User: An arginine stands out on a helix of my target, a DRTGG domain-containing protein, amid acidic and hydrophobic side chains. What does an antibody Fv need to bind there?

The target: MKISEIEKLLEGRVVCCEHKMDLSFEIACASDLMSDVLTLSHDNVLLITGLNNVSTIRTAEMSDIHCVILARNKTANAEMLALAKELGIVIIECPYSVFRASGVLFQTGIKPIY

The starting Fv: VH: EVQLQESGPSLVKPSQTLSLTCSVTGDSSTNIIWNWIRKFPGNKLEYMGYINDSDITGYNPSLESRISITRDTSKNQYYLQLNSVTTEDTATYFCARWDILSDVYYWGQGTTLTVSS VL: QAVVTQESALTTSPGETVTLTCRSSTGARALRYFLNWVQEKPDHLFTGLIGGMGIRLPGVPARFSGSLIGDKAALTITGAQTEDEAIYFCALLQKVPLVFGGGTKLTVL

Co-folded model of the target and the binder:
């Protein structure tokens, strides 16, 4: 599923790296525990989180994650945006709860890690 | 304030198993990685591996066949086990707490292990 | 596997500015965001100094700063003090393993 489709489906807004709307994802993970996200071994994981912290973007880079969905109307702060722009990591702001965003994406056929 | 203290034997014979304990006080945070690191004679540091709050571990590939990291949350203790030691495992062993959100490391005082007949 | 390289030793005097460098075989991008600096004082006292993105960690004196100079990470001590005599390690933060440099022994005379 492409970022452009995910944005529409989640009623979200892409706030970083808008030139990458054609990136696509087949697997996703929802977590606020960066200590777990860091341990992911899968490539090209879509991350859903409520943690709007620069450490989220650092963890995403370390785990080869290219797109982060900020749930619960969380907004990316200036530090997050600056790092995400430099690293080429897409950020989508989303009004849905983590549960609702995850459920919507799951119904499209995106697979969980576990 | 977070404090870490390593404990265990100071001398182990070749082919035996090294077992070390890291005791932690003053910690209640999440998003933590608990690490084991050793310093060889000659000041070389080697990262050994980690355990997180979900008992997920990751090991240095050079040690993967011999290393085990576990924890006991009721005692706030973290354990390193290294099997089949040789004299090349002689080092000072440290546990270290990495707070992912702040990028701050707290290091223990270290415990020196000699592997000798 | 990354190889992280540091000067083996440097000597400075109180009040002088000294710069320690760190280079990675995997290139400069990781040094910008994921290189940490750690100080070891006698009795195995390890203290984090500079975190990722060159950010000075809480409680670290302002005379310590981290930067990127060309393809190297740099730790600069502006106005070195005798208490700064220590071994300084750079550590490249990756998924396992974390990779350390060989350490730079700084002597302050």
């Amino acid at each position: 599923m492409k970022i452009s489709e995910i944005e529409k489906l989640l009623e979200g807004r892409v706030v970083c790296c808008e030139h990458k709307m054609d990136l696509s994802f087949e697997i996703a993970c929802a977590s606020d525990l960066m200590s777990d996200v860091l341990t992911l071994s899968h490539d090209n994981v879509l991350l859903i989180t409520g943690l709007n912290n620069v450490s989220t973007i650092r963890t995403a880079e370390m785990s080869d994650i290219h797109c982060v969905i900020l749930a619960r109307n969380k907004t990316a702060n200036a530090e997050m945006l600056a790092l995400a722009k430099e690293l080429g990591i897409v950020i989508i702001e989303c009004p849905y709860s983590v549960f609702r965003a995850s459920g919507v994406l799951f119904q499209t056929g995106i697979k969980p890690i576990y | 304030e977070v404090q870490l203290q390593e404990s265990g034997p100071s001398l182990v014979k070749p082919s035996q198993t090294l077992s070390l304990t890291c005791s932690v006080t003053g910690d209640s945070s999440t998003n933590i990685i608990w690490n084991w690191i050793r310093k060889f004679p000659g000041n070389k540091l080697e990262y050994m591996g980690y355990i997180n709050d979900s008992d997920i571990t990751g090991y240095n590939p050079s040690l993967e066949s011999r290393i085990s990291i576990t924890r006991d949350t009721s005692k706030n203790q973290y354990y390193l086990q290294l099997n089949s030691v040789t004299t090349e495992d002689t080092a000072t062993y440290f546990c270290a707490r990495w707070d992912i959100l702040s990028d701050v490391y707290y290091w223990g005082q270290g415990t020196t292990l000699t592997v000798s007949s | 596997q990354a190889v992280v390289t540091q000067e083996s030793a440097l000597t400075t005097s109180p009040g002088e500015t000294v710069t320690l460098t760190c280079r990675s075989s995997t290139g400069a991008r990781a040094l910008r965001y994921f290189l940490n600096w750690v100080q070891e004082k006698p009795d195995h006292l390890f203290t984090g100094l500079i975190g990722g993105m060159g950010i000075r960690l809480p409680g670290v004196p302002a005379r310590f700063s981290g930067s990127l100079i060309g393809d190297k990470a740099a730790l600069t001590i502006t106005g070195a003090q005798t208490e700064d005599e220590a071994i300084y390690f750079c550590a490249l933060l990756q998924k396992v393993p974390l990779v350390f440099g060989g350490g730079t022994k700084l002597t302050v005379l």

Reply: All structures and effects here come from a prediction model's assessment of the interface, with nothing measured in a lab. Numbering runs sequentially along each chain; binder residues are marked VH or VL, and unmarked residues are the target's.

That arginine is R58, which forms a salt bridge with VH D103. VH mostly covers the target from L33 to T39, while VL lies over E61, M62 and the helix bearing L83, E86 and L87. Each mutant is compared with the baseline, the best design so far.

User: What happens with VH W98R and VL R32K together?

Reply: VH W98, in CDR-H3, rests against L38 and M62, and VL R32, in CDR-L1, forms a salt bridge with E86. Predicted binding is weaker for this mutant. The lysine keeps the bridge, but the new arginine gives up the hydrophobic contacts and sits near R58, which also loses its packing with VH D103. Lost packing and charge repulsion are plausible causes, though this pair alone cannot separate the changes.

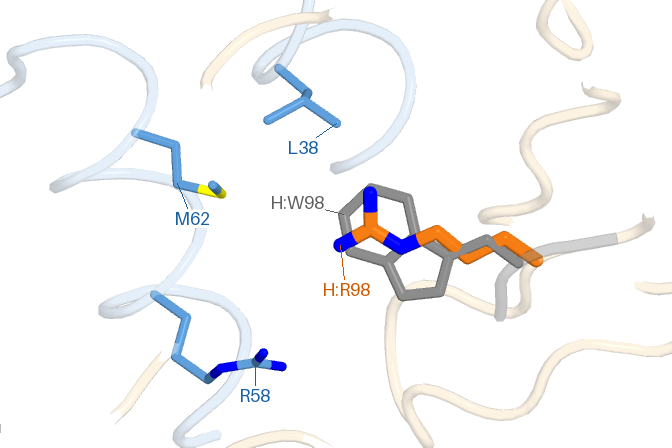
VH W98R beside L38, R58 and M62, with the old side chain gray, the new one orange and target residues blue. Dashes in these pictures mark polar contacts in a single prediction; only those that persist from model to model count as bonds in the text.

User: How about VH I32Y with VH S54W?

Reply: VH I32, in CDR-H1, only grazes S35, while VH S54, in CDR-H2, hydrogen bonds to D36. The pair makes predicted binding weaker. The tyrosine hardly reaches S35 either, and the tryptophan lies against L33 and D36 without the hydrogen bond. Bulk may be a poor substitute for a hydroxyl beside that carboxylate, but either change could contribute.

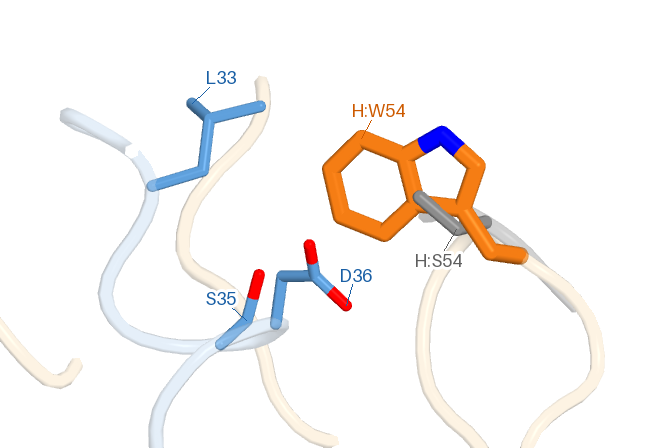
VH S54W with target residues L33, S35 and D36.

User: What does VL Q94E do?

Reply: VL Q94, in CDR-L3, has no lasting contact with the target. Predicted binding is stronger, so this mutant becomes the baseline. The glutamate makes no steady contact either, although a backbone hydrogen bond appears between VL Y33 and R58. The effect may be indirect; contacts at the changed position do not explain it.

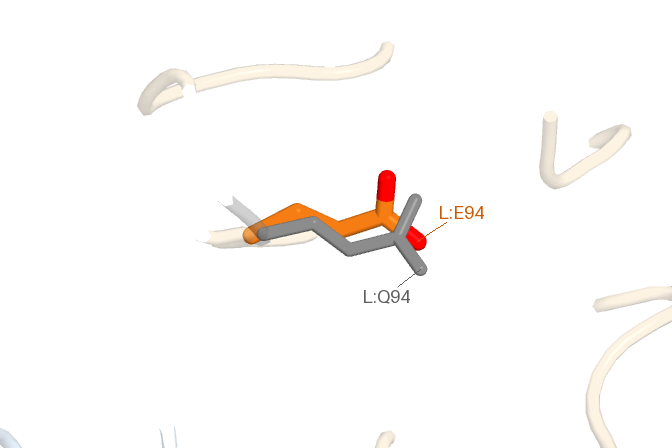
VL Q94E, with no target residue near enough to draw.

User: And VH N52S combined with VL K95V?

Reply: VH N52, in CDR-H2, sits against S35 and hydrogen bonds to its backbone and to D36. VL K95, in CDR-L3, hydrogen bonds to the backbone of L40. Here predicted binding is much weaker. The serine only brushes S35 and D36, and the valine scarcely meets M62. The serine seems too short to keep the old bonds and valine has no side-chain donor, but their shares of the loss are unknown.

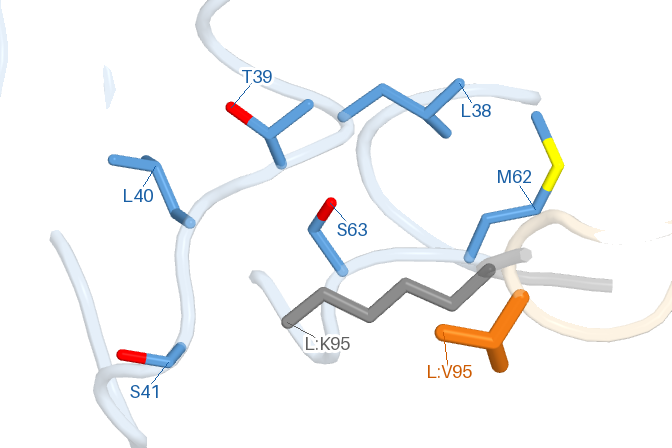
VL K95V with the target's L38 to S41, M62 and S63.

User: What about VL R29M and VL F34I?

Reply: Both are in CDR-L1. VL R29 forms a salt bridge with E61, leans on L87 and hydrogen bonds to its backbone; VL F34 lies against R58, E61 and M62. The result is much weaker predicted binding. The methionine has no stable contact, and the isoleucine keeps only R58 and M62. VL R32 picks up E61, while VL Y33 loses its bond to R58 and its packing against L83 and E86. The paired changes probably disturb how the whole loop sits.

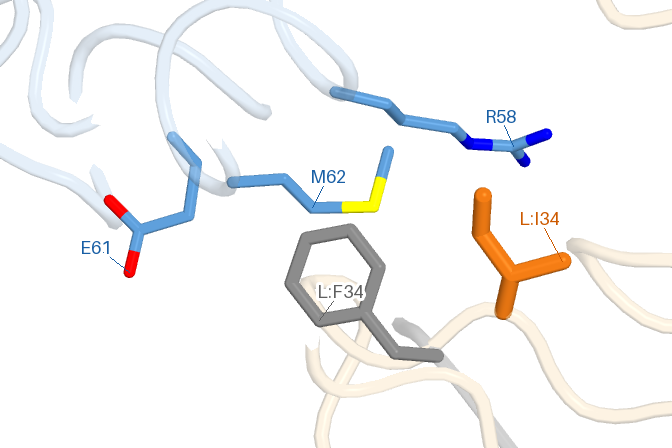
VL F34I next to the target's R58, E61 and M62.

User: How does VL Y33R fare?

Reply: VL Y33, in the same loop, spreads over L83, E86 and L87, hydrogen bonds to E86 and has that backbone bond with R58. With arginine, predicted binding is weaker. The new side chain touches L87 and forms salt bridges with E61 and E86, but the L83 contact and the R58 bond go, and VL R29 lets go of L87. The added charge pairs apparently do not repay the lost fit.

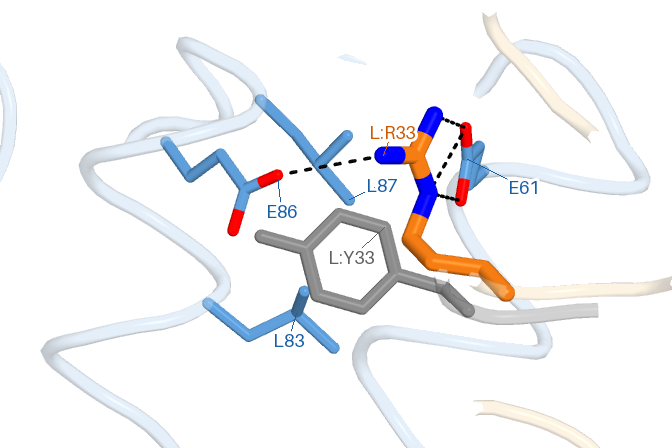
VL Y33R among target residues E61, L83, E86 and L87.

User: What if the only change is VL K95M?

Reply: This replaces the lysine that bonds to the L40 backbone. Predicted binding becomes much weaker. Methionine makes only glancing contact with M62, and the salt bridge from VL R29 to E61 also disappears. Since methionine is similarly long and flexible, the lysine's amino group is probably what matters, which fits the earlier valine mutant too.

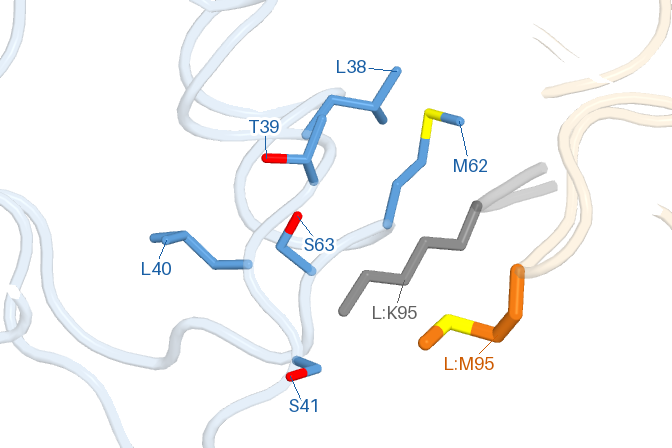
VL K95M with the target's L38 to S41, M62 and S63.

User: And VL R32K alone?

Reply: VL R32 pairs with E86 in the baseline. Predicted binding is essentially unchanged, and the baseline keeps its arginine. Lysine makes the same salt bridge, so either positive side chain seems to serve. That points to VH W98R as the likely problem in the first mutant.

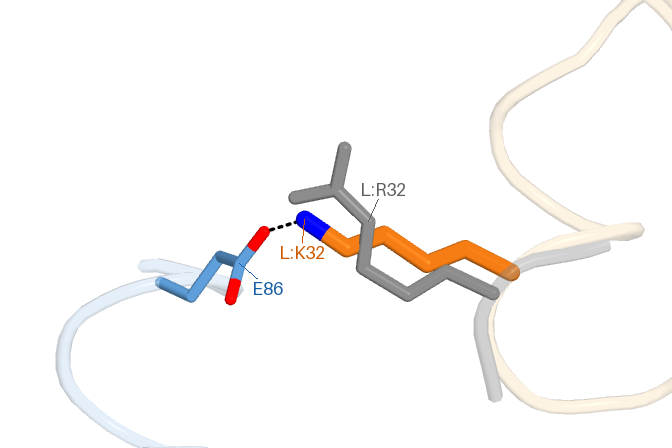
VL R32K beside the target's E86.

User: What comes of VH N52L with VL R29G?

Reply: VH N52 hydrogen bonds to the S35 backbone and D36, while VL R29 holds E61 and L87. This mutant has far weaker predicted binding. Leucine rests on S35 and T39 without those bonds, glycine makes no steady contact, and VH I33 slips off S35. Lost polar contacts are the likely cause, though neither change is seen in isolation.

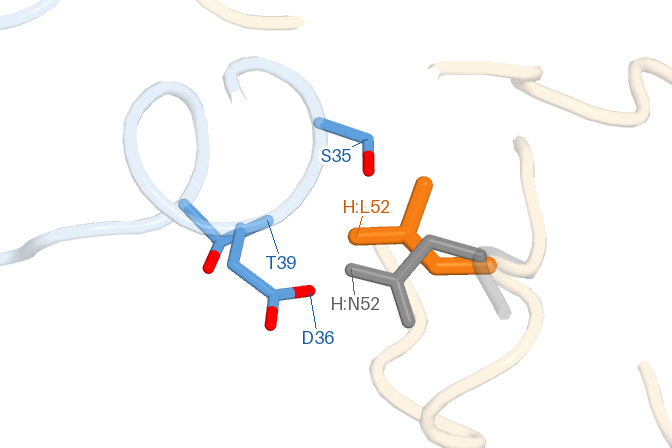
VH N52L with target residues S35, D36 and T39.

User: What is the effect of VH Y50K?

Reply: VH Y50, in CDR-H2, sits against T39. Lysine leaves predicted binding much weaker. It loses T39 and only skims L38. The broad ring probably fills space that a thin, charged side chain cannot.

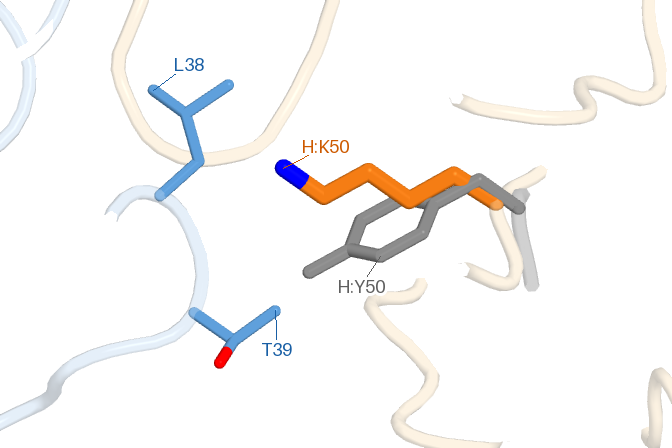
VH Y50K near the target's L38 and T39.

User: And VH S54G?

Reply: The hydroxyl of VH S54 bonds to D36. Without it, predicted binding is weaker. Glycine hardly reaches D36. Both glycine and the earlier tryptophan lose this hydrogen bond, suggesting that it matters more than side-chain size.

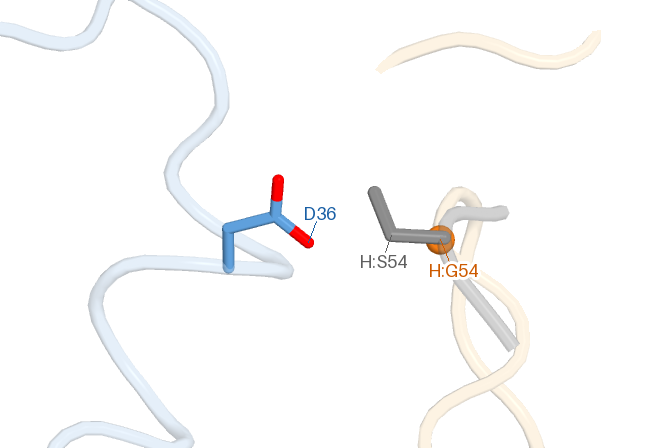
VH S54G beside the target's D36.

User: What does VL Y33K give?

Reply: The tyrosine covers L83, E86 and L87, with hydrogen bonds to E86 and R58. Predicted binding comes out much weaker. Lysine loses all of these and merely grazes E61. VH I100 gains a backbone bond with R58, but VH D103 loses its salt bridge there. As with arginine, positive charge seems unable to replace a close fit against L83 and R58.

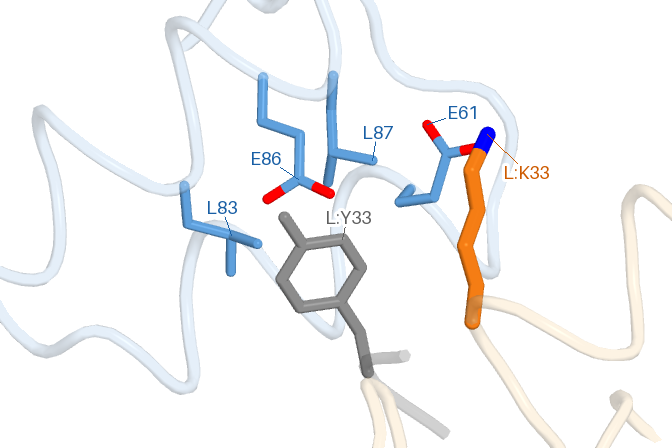
VL Y33K among target residues E61, L83, E86 and L87.

User: How about VH D53E together with VL Y33N?

Reply: VH D53, in CDR-H2, has no steady target contact, and VL Y33 still engages R58, L83, E86 and L87. This pair gives stronger predicted binding, and both changes join VL Q94E in the baseline. The longer glutamate reaches S35 with a hydrogen bond. The asparagine retains the L83 contact and the bonds to E86 and R58, while VL F34 takes over packing against L87. The gain may come from adding a bond while preserving the tyrosine's main roles, but neither change can be credited alone.

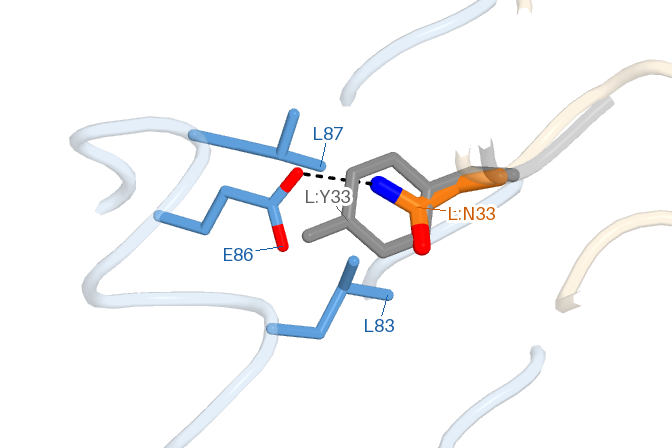
VL Y33N with the target's L83, E86 and L87.

User: What happens with VH N31D and VL G52Y?

Reply: In this baseline VH N31, in CDR-H1, touches L33 and hydrogen bonds to the backbone of D32 and M34. VL G52, in CDR-L2, just brushes R58. Predicted binding is weaker with these changes. The aspartate touches L33 and bonds to M34 and S35, and the tyrosine lies against R58, M62 and L83 and bonds to E61. Meanwhile VH E53 loses its S35 bond, and VH I33 and VH N52 lose some packing. So many new contacts make the result hard to explain; placing a negative charge near D32 is one possible cost.

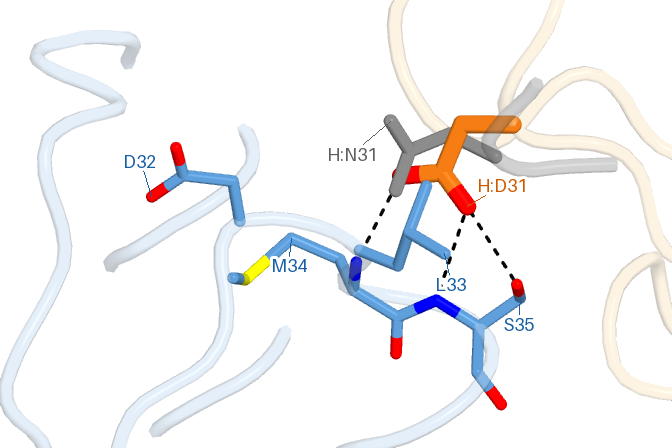
VH N31D alongside target residues D32, L33, M34 and S35.

User: And VL P97S?

Reply: VL P97, in CDR-L3, makes no sustained contact with the target. Serine makes predicted binding stronger and is carried into the baseline. It has no steady contact itself, but VH I100 and VL K95 now meet L38, and VH D103 rests against R58. In exchange, VH I33 leaves L38, VH W98 leaves M62 and VL F34 leaves L87. Removing the rigid proline may let the loops settle differently, though the contacts give no clear reason.

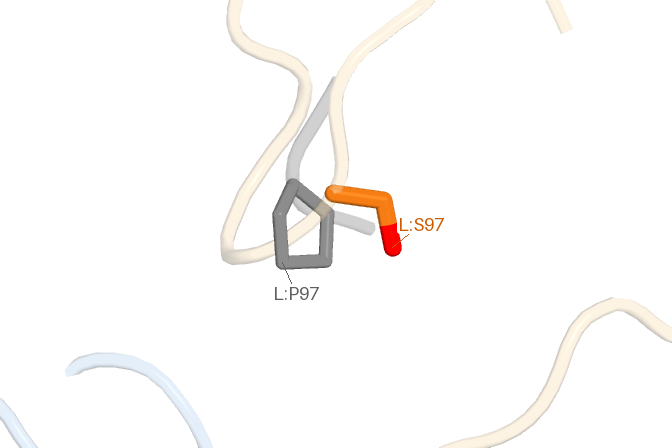
VL P97S, with no target residue close enough to show.

User: Which design is best overall?

Reply: The one carrying VH D53E with VL Y33N, Q94E and P97S. Its predicted binding is much stronger than that of the starting Fv, and its interface is modelled with confidence.

Its sequence: VH: EVQLQESGPSLVKPSQTLSLTCSVTGDSSTNIIWNWIRKFPGNKLEYMGYINESDITGYNPSLESRISITRDTSKNQYYLQLNSVTTEDTATYFCARWDILSDVYYWGQGTTLTVSS VL: QAVVTQESALTTSPGETVTLTCRSSTGARALRNFLNWVQEKPDHLFTGLIGGMGIRLPGVPARFSGSLIGDKAALTITGAQTEDEAIYFCALLEKVSLVFGGGTKLTVL

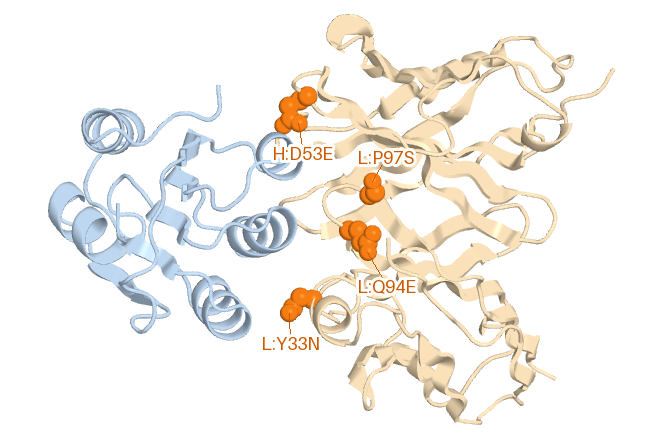
The whole final complex, with the target pale blue, the binder pale orange and side chains that differ from the start as orange spheres.

User: So what does this target want from a binder?

Reply: Around S35 and D36, the predictions favor hydrogen-bonding side chains: serine at VH 54 and, judging from paired changes, asparagine at VH 31 and 52 and glutamate at VH 53. Against L38 and T39 they favor the aromatic rings of VH W98 and VH Y50, with VL K95 reaching the L40 backbone.

R58 is met by the acidic VH D103 and the ring of VL F34. For E61 and E86, the predictions favor keeping arginine at VL 29 and either arginine or lysine at VL 32. VL 33 does best with a neutral residue, asparagine or tyrosine, that touches L83 and bonds to E86. Glutamate at VL 94 and serine at VL 97 help without steady contact.

The predictions argue against positive charge at VH 50, VL 33 and probably VH 98, and against trading a hydrogen-bonding group for hydrophobic bulk. They favor preserving these specific pairings over simply touching more of the target.